# Changing a nanobody against a Rotaria pentatricopeptide repeat protein

The target is a pentatricopeptide repeat-containing protein from Rotaria.

Target sequence: MLLFKINSYSIYRFQRLVSLYQKNNEILSISSSMKLNAALKKLLDSKQYKEALDLFDQKFEICTDFTIDMAIKACTMSNDYKRGFNIQKRLSSNSLNNPFIQVSLIRLYMQYGDVDSATRLFSSTAKKSNYIYTAMFKG

Starting nanobody, numbered sequentially rather than by an antibody scheme: QLQLVESGGGLVQAGGSMRLSCAASGTFEIILMGWHRQAPGKQRELVAKIFFKSITYDDSVKGRFTISRDNTKNTVYLQMNSLKVEDTAVYYCAARTLDNPLENYWGQGTQVTVSS

Predicted complex (target, then binder):
């Protein structure tokens, strides 16, 4: 019993430490994403679009859909269409199905003048919001 | 607090070369490093900066100066070739962090004097 309890306790403590380490890594990743989003927002509010997009590209691995949405909006605001289309190509299926990202992509294509691509995105969205209609008609 | 320490300045004859170094100390994530200079009676002006893979030079130094960065040491370098008397200035290291991306941290400056 004592030997089993020592071995079981050691295994339990080790598994608990691994679980805490994994939870800490998840919390640290969320904190890193929040810091990145704050830095990007500061740069974008100051109209430093190139710097914001360079930071986004460098930190793509920790970007959230919120980060991606800010980056696509920055591409539209700075007329950086090539980078905006490249961002779209790098997105996961989950991000491509995000309605906020879809709206921002529609606005990008409409401002660029590719009405066909914007219309395909509009037709494929599951939820039509005022933002999607605004993106199609106020360009 | 981020501290920047420049080294490598001094006196050099026109046509010569000099290399400046700037080491950043601390645990900050540095997103931009660069060099500015202030000649006597003039405003501090950008010389070169490196923002991740993006490098910018002032037109007056293009082709003569090269900026590079060692991210493992948080150190930025400025290789200055074909120096001219008008390159005489105090050279300041600059850095920006992820937490403070709009404001430069500054070094104390290092004098570069180019004699004819």
């Amino acid at each position: 019993m004592l030997l089993f309890k020592i071995n079981s306790y050691s295994i339990y403590r080790f598994q608990r430490l691994v679980s805490l380490y994994q939870k800490n890594n998840e919390i640290l990743s969320i904190s890193s994403s929040m810091k990145l989003n704050a830095a990007l927002k500061k740069l974008l509010d100051s109209k430093q679009y190139k710097e914001a997009l360079d930071l986004f590209d460098q930190k793509f691995e920790i970007c959230t859909d919120f980060t991606i949405d800010m980056a696509i909006k920055a591409c539209t605001m700075s007329n950086d269409y090539k980078r905006g289309f490249n961002i779209q190509k790098r997105l996961s299926s989950n991000s491509l199905n995000n309605p906020f990202i879809q709206v921002s992509l529609i606005r990008l294509y409409m401002q660029y003048g590719d009405v066909d691509s914007a219309t395909r995105l509009f037709s494929s969205t599951a939820k039509k919001s005022n933002y999607i209609y605004t993106a199609m008609f106020k360009g | 607090q981020l501290q920047l320490v420049e080294s490598g300045g001094g006196l050099v004859q026109a046509g010569g070369s000099m290399r400046l170094s700037c080491a950043a100390s601390g645990t900050f994530e540095i997103i931009l490093m660069g060099w500015h200079r202030q000649a006597p009676g003039k405003q501090r002006e950008l010389v070169a900066k490196i923002f991740f893979k993006s490098i910018t030079y002032d037109d007056s130094v293009k082709g003569r100066f090269t900026i590079s960065r060692d991210n493992t040491k948080n150190t930025v370098y400025l290789q200055m070739n074909s120096l001219k008397v008008e390159d005489t200035a105090v050279y300041y290291c600059a850095a920006r962090t992820l937490d403070n991306p709009l404001e430069n941290y500054w070094g104390q400056g290092t004098q570069v004097t180019v004699s004819s």

All structures and outcomes here come from computation, and none has been measured in the lab.

## Round 1: Ile31Leu + Lys53Gly

What happens when the binder takes Ile31Leu in its CDR1 loop and Lys53Gly in CDR2?

Result: The pair comes out far behind the starting design in the prediction. Ile31 only grazes target Leu55 and Lys53 has no stable partner, so lost contacts hardly explain why the variant cannot be placed reliably. Altered loop shape is one possibility. The starting sequence remains the working design.

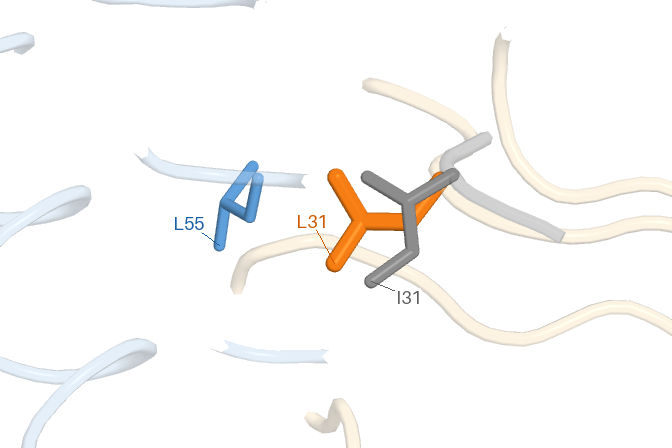
Ile31Leu beside target Leu55, with the old side chain in gray, the new one in orange and the target in blue. In every panel, a dashed line is a polar contact in that particular model; a bond that most other predictions lack is treated as absent in the text.

## Round 2: Leu98Val + Asp99Gln

How does CDR3 respond to Leu98Val + Asp99Gln?

Result: The variant underperforms badly in silico and is dropped. In the working design, Leu98 rests against target Lys35, Ala39 and Leu55, while Asp99 has a backbone hydrogen bond with target Lys42. The variant has no dependable pose. Valine may be too short to fill leucine's place, but either change could be responsible.

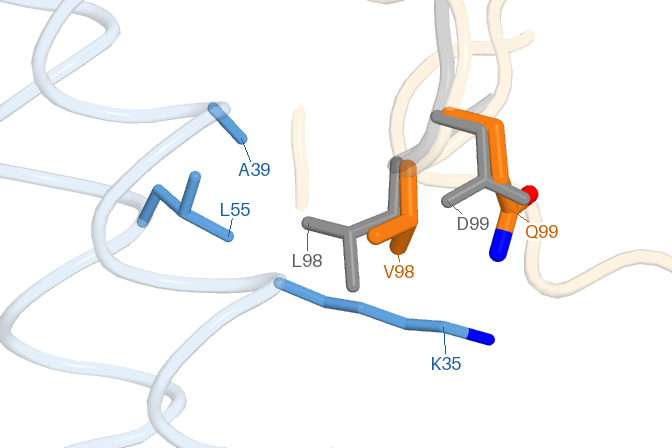
Leu98Val + Asp99Gln overlaid on the earlier pose, with target Lys35, Ala39 and Leu55.

## Round 3: Leu98Gln

What does Leu98Gln do by itself?

Result: It is far inferior by the score, and leucine stays. Glutamine offers a polar amide to a surface formed by target Ala39, Leu55 and probably the hydrocarbon stem of Lys35. No convincing complex emerges, which suggests that this patch needs a nonpolar partner.

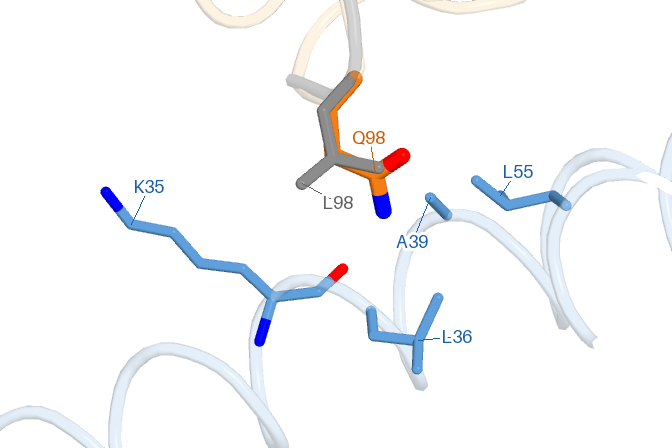
Leu98Gln overlaid on the earlier pose, with target Lys35, Leu36, Ala39 and Leu55.

## Round 4: Phe52Leu

What comes of trading a CDR2 ring for a branched chain with Phe52Leu?

Result: This change outperforms the working design in silico and is carried forward. Leucine meets the same target residues as phenylalanine: Asp54, Leu55 and Gln58. Next door, binder Phe51 loses its contact with target Asp54. With no new partner to explain the gain, the smaller side chain may simply fit this helical surface more comfortably.

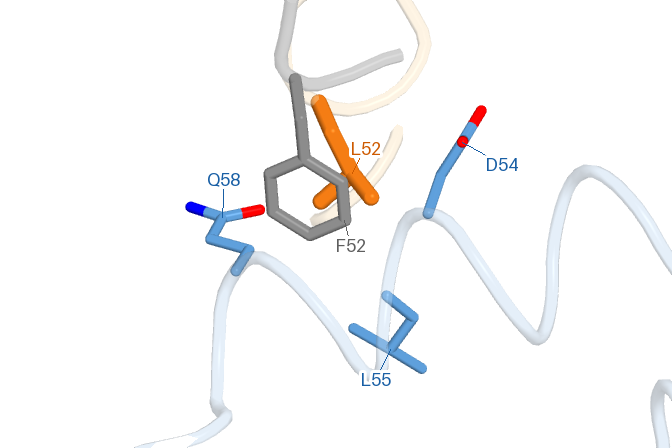
Phe52Leu with target Asp54, Leu55 and Gln58.

## Round 5: Glu29Asp + Ile31Tyr

How does CDR1 handle Glu29Asp + Ile31Tyr?

Result: The prediction puts the pair far behind, and neither change is kept. Binder Glu29 forms a salt bridge with target Lys59, and Ile31 lightly brushes target Leu55. The shorter aspartate might fall short of the lysine, or tyrosine might crowd the interface, but the variant's placement is too uncertain to tell.

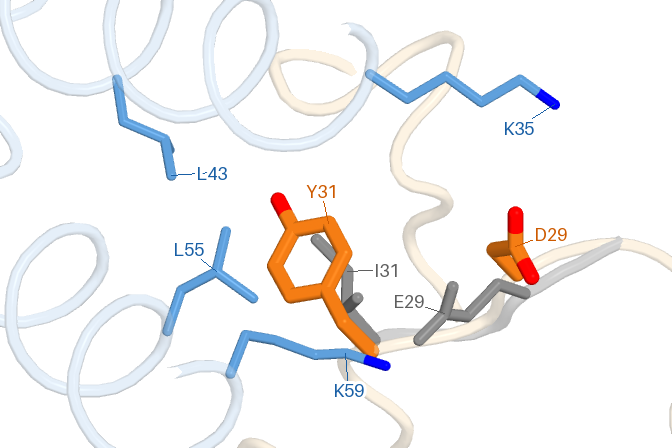
Glu29Asp + Ile31Tyr with target Lys35, Leu43, Leu55 and Lys59.

## Round 6: Asp99Leu

What is the effect of removing a CDR3 charge with Asp99Leu?

Result: The two designs are about level by the score, so aspartate stays. Leucine retains the hydrogen bond with target Lys42 and adds contact with target Lys35. That bond runs through the backbone, which may be why it survives such a different side chain.

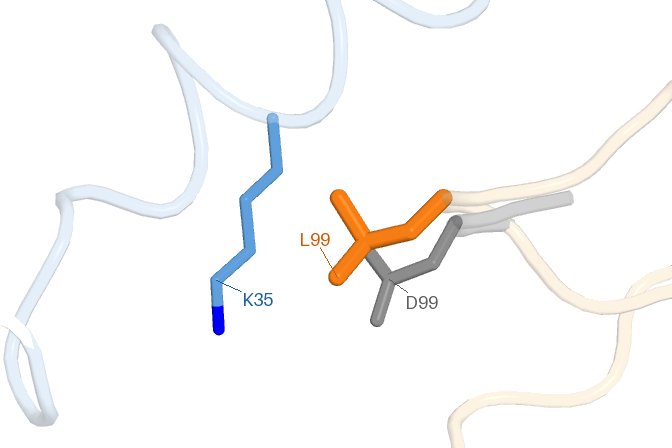
Asp99Leu beside target Lys35.

## Round 7: Asp99Lys

And if Asp99Lys reverses the charge?

Result: This variant underperforms heavily in silico and is set aside. The backbone link to target Lys42 can no longer be assessed, as there is no trustworthy pose. Since neutral leucine is tolerated here, repulsion from target Lys35 and Lys42 is a likelier cause than loss of the acid.

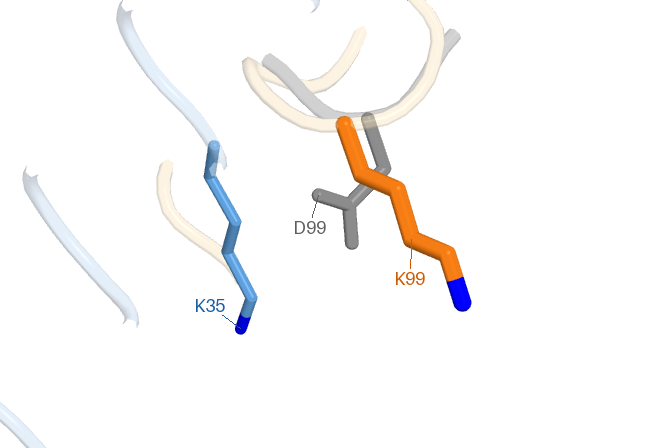
Asp99Lys beside target Lys35.

## Round 8: Leu102Gly

What follows when Leu102Gly removes a CDR3 side chain?

Result: The design comes out far behind in the prediction, and leucine is retained. Leu102 lies against target Lys42, Leu43 and Ser46, whereas the glycine variant finds no clear position on the target. Glycine both removes nonpolar surface and frees the backbone, and either could unsettle the loop.

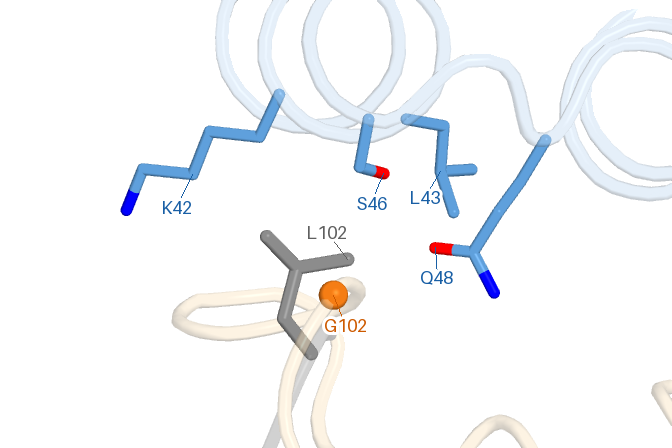
Leu102Gly with target Lys42, Leu43, Ser46 and Gln48.

## Round 9: Pro101Lys

How does the neighboring position take Pro101Lys?

Result: By the score, lysine is greatly inferior, so proline stays. Its ring nestles against target Ala39, Lys42 and Leu43, and without it the complex is not reliably modelled. The change plausibly costs both a compact fit and loop rigidity, while bringing positive charge toward target Lys42.

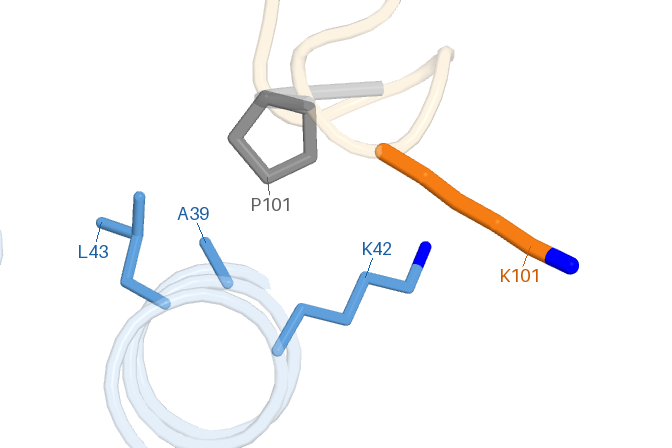
Pro101Lys overlaid on the earlier pose, with target Ala39, Lys42 and Leu43.

## Round 10: Leu102Phe

What does a larger hydrophobic side chain bring in Leu102Phe?

Result: It underperforms by a wide margin in silico and is not adopted. Leucine's contacts with target Lys42, Leu43 and Ser46 give way to an uncertain arrangement. Both residues are nonpolar, so the ring's bulk or shape is the probable obstacle.

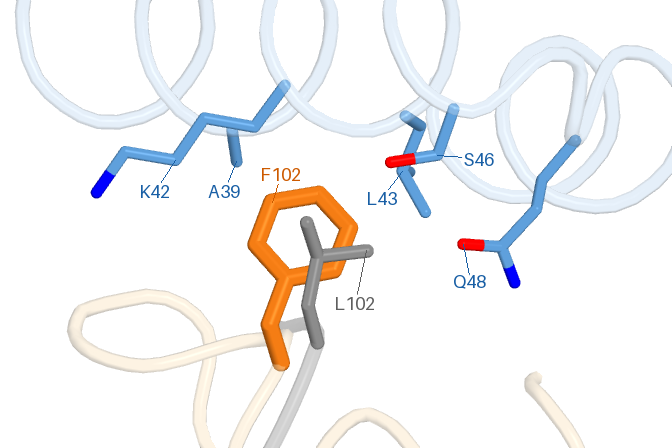
Leu102Phe with target Ala39, Lys42, Leu43, Ser46 and Gln48.

## Round 11: Phe51His

How does one ring compare with another in CDR2's Phe51His?

Result: Histidine lands far behind in the prediction, leaving phenylalanine in place. Binder Phe51 leans on target Glu51. Histidine could in principle hydrogen bond with that acid, yet no credible pose results. The position may depend on phenylalanine's broader, less polar face.

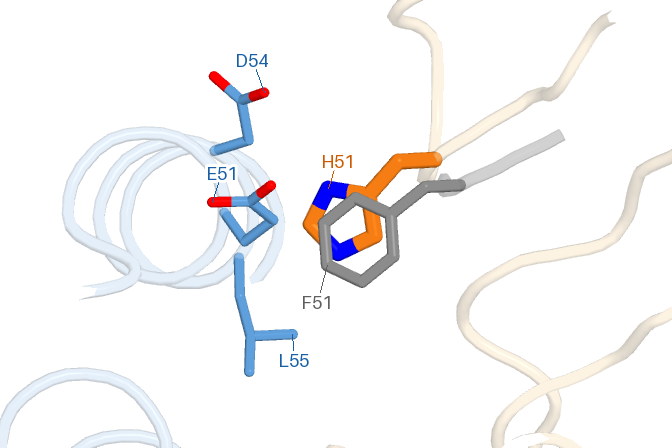
Phe51His with target Glu51, Asp54 and Leu55.

## Round 12: Ser54Arg

What happens when Ser54Arg adds a long, positive side chain to CDR2?

Result: Arginine is superior by the score and joins Phe52Leu in the working design. Binder Ser54, hydrogen bonded to target Lys50 at the start, by now only skims it. Arginine lies along that lysine and forms a salt bridge with target Asp54. It also sits near the positive charges of target Lys50 and Arg83, but the new interactions apparently outweigh the repulsion.

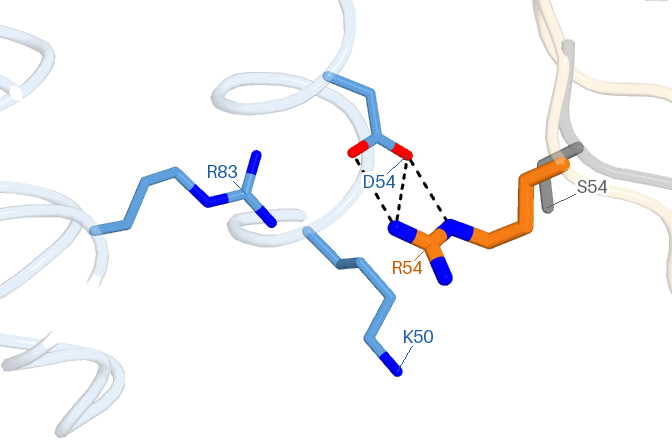
Ser54Arg with target Lys50, Asp54 and Arg83.

## Round 13: Leu52Tyr

How does the design fare with a hydroxyl-bearing ring from Leu52Tyr?

Result: It underperforms in silico, and leucine remains. In the current model, Leu52 contacts target Asp54 and Leu55. Tyrosine instead meets target Leu55 and Gln58, and binder Phe51 gains contact with that same Leu55. As with phenylalanine earlier, an aromatic ring seems to suit this spot less well.

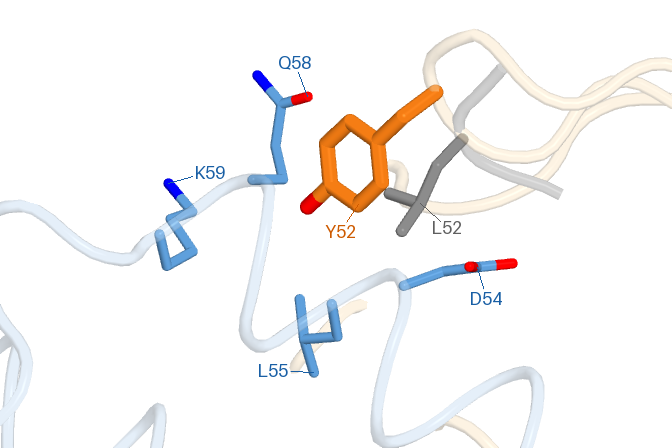
Leu52Tyr with target Asp54, Leu55, Gln58 and Lys59.

## Round 14: Arg54Asn + Leu98Lys

What if Arg54Asn + Leu98Lys moves a positive charge from CDR2 to CDR3?

Result: The pair is far inferior by the score and is discarded. It replaces both the arginine that bridges to target Asp54 and the leucine that covers target Ala39 and Leu55, leaving no well-defined complex. Lysine on that nonpolar patch is a reasonable suspect given Leu98Gln, though the two changes cannot be separated.

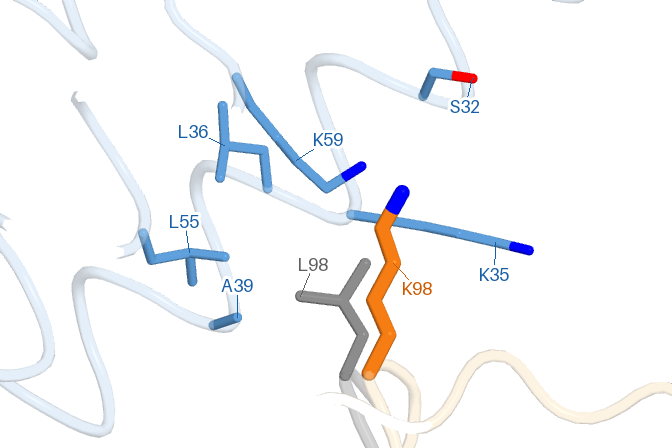
Leu98Lys overlaid on the earlier pose, with target Lys35, Ala39, Leu55 and their neighbors.

## Round 15: Leu32Gln + Asp99Glu

What do Leu32Gln in CDR1 and Asp99Glu in CDR3 do together?

Result: They come out ahead in the prediction, and both enter the working design. Glutamate, one carbon longer than aspartate, keeps the backbone hydrogen bond with target Lys42 and reaches target Lys35 for a salt bridge. Binder position 32 has no persistent target contact before or after. The bridge is an appealing explanation, but neither change is tested alone, so the credit belongs to the pair.

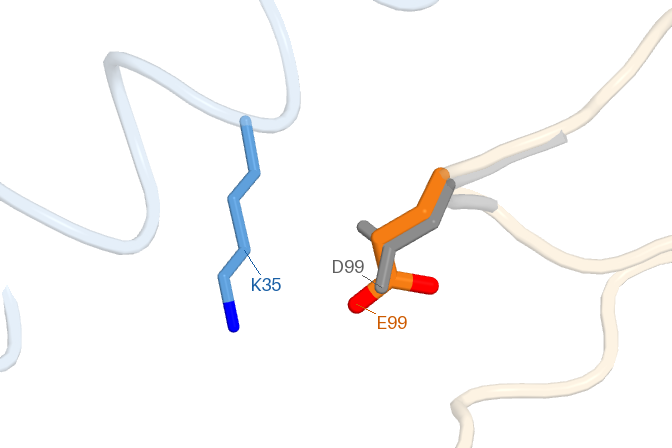
Asp99Glu beside target Lys35.

## Round 16: Leu52Ser

How does a small polar residue serve in Leu52Ser?

Result: Serine is inferior by the score and is not kept. Leucine spans target Asp54, Leu55 and Gln58, while serine reaches only Asp54. Binder Phe51 picks up contact with target Leu55, apparently too little to make up for the lost coverage.

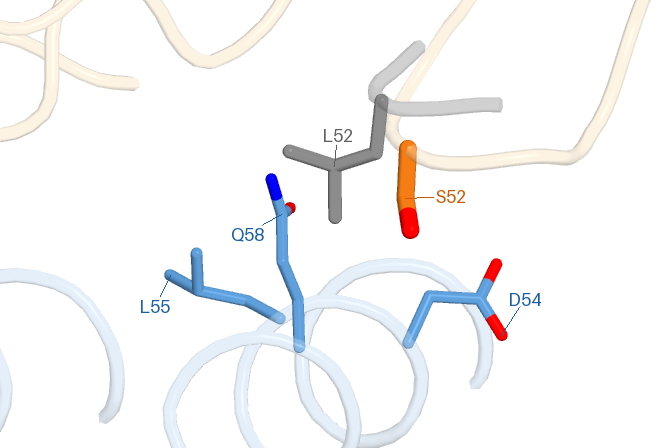
Leu52Ser with target Asp54, Leu55 and Gln58.

## Round 17: Leu102Ala

What comes of trimming leucine to a methyl group with Leu102Ala?

Result: The prediction is roughly a tie, and the working design keeps leucine. Alanine trades contacts with target Lys42, Leu43 and Ser46 for a backbone hydrogen bond with target Gln48. Binder Arg96 also bonds to that glutamine, while binder Glu99 loses its bridge to target Lys35. These shifts may cancel out. They also suggest that glycine's trouble here owes more to flexibility than to lost bulk.

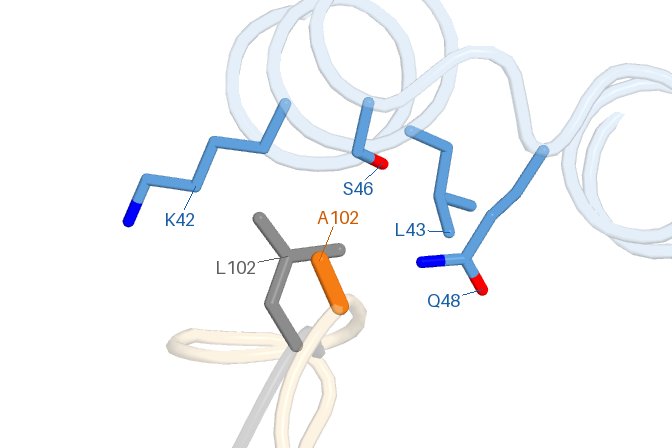
Leu102Ala with target Lys42, Leu43, Ser46 and Gln48.

## Round 18: Arg96Lys

What does exchanging positive side chains in CDR3 do in Arg96Lys?

Result: The variant performs about equally in silico, so arginine stays. Arg96 makes only glancing contact with target Gln48, and lysine has no consistent partner. Little of the interface seems to rest on the difference.

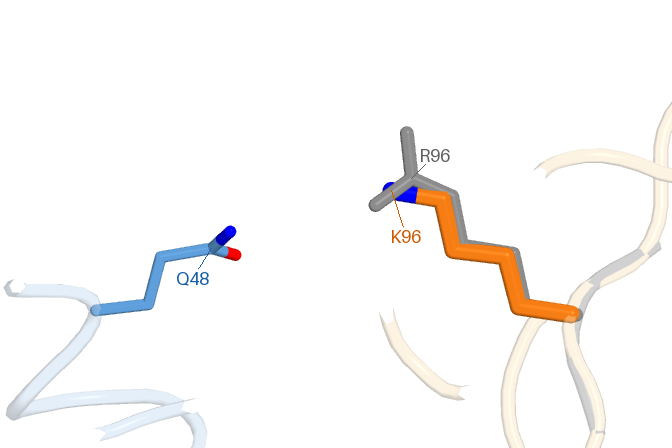
Arg96Lys beside target Gln48.

## The final design: Leu32Gln + Phe52Leu + Ser54Arg + Asp99Glu

The best design overall is the one from round 15. It comes out far ahead of the starting nanobody in the prediction, with moderate confidence in its modelled interface.

Final sequence: QLQLVESGGGLVQAGGSMRLSCAASGTFEIIQMGWHRQAPGKQRELVAKIFLKRITYDDSVKGRFTISRDNTKNTVYLQMNSLKVEDTAVYYCAARTLENPLENYWGQGTQVTVSS

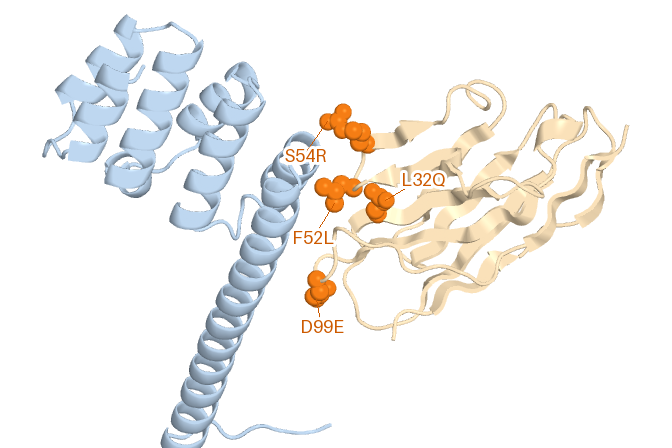
The final complex, with the target in pale blue, the binder in pale orange and the side chains from Leu32Gln + Phe52Leu + Ser54Arg + Asp99Glu as orange spheres.

## What this target wants from a binder

The predictions favor a nonpolar core over the target's helical Ala39, Leu43 and Leu55, supplied by binder Leu52, Leu98, Pro101 and Leu102, with Phe51 alongside against target Glu51 and Asp54. Moderate size suits binder position 52, where leucine outperforms phenylalanine, tyrosine and serine. Position 102 accepts leucine or alanine.

Around that core, the predictions favor long side chains that reach opposite charges: binder Glu29 to target Lys59, binder Arg54 to target Asp54, and binder Glu99 to target Lys35. Only the arginine's benefit is isolated by a single change. Glu99 arrives together with Gln32, and position 99 also tolerates leucine, which preserves the backbone bond to target Lys42.

For predicted binding, the binder residues to avoid are lysine at 99 or 101 near the target's own lysines, histidine at 51, glycine or phenylalanine at 102, and glutamine or probably other polar residues at 98. Both paired changes involving binder Ile31 also fall far behind, so the predictions favor leaving it alone, although its own role is unresolved.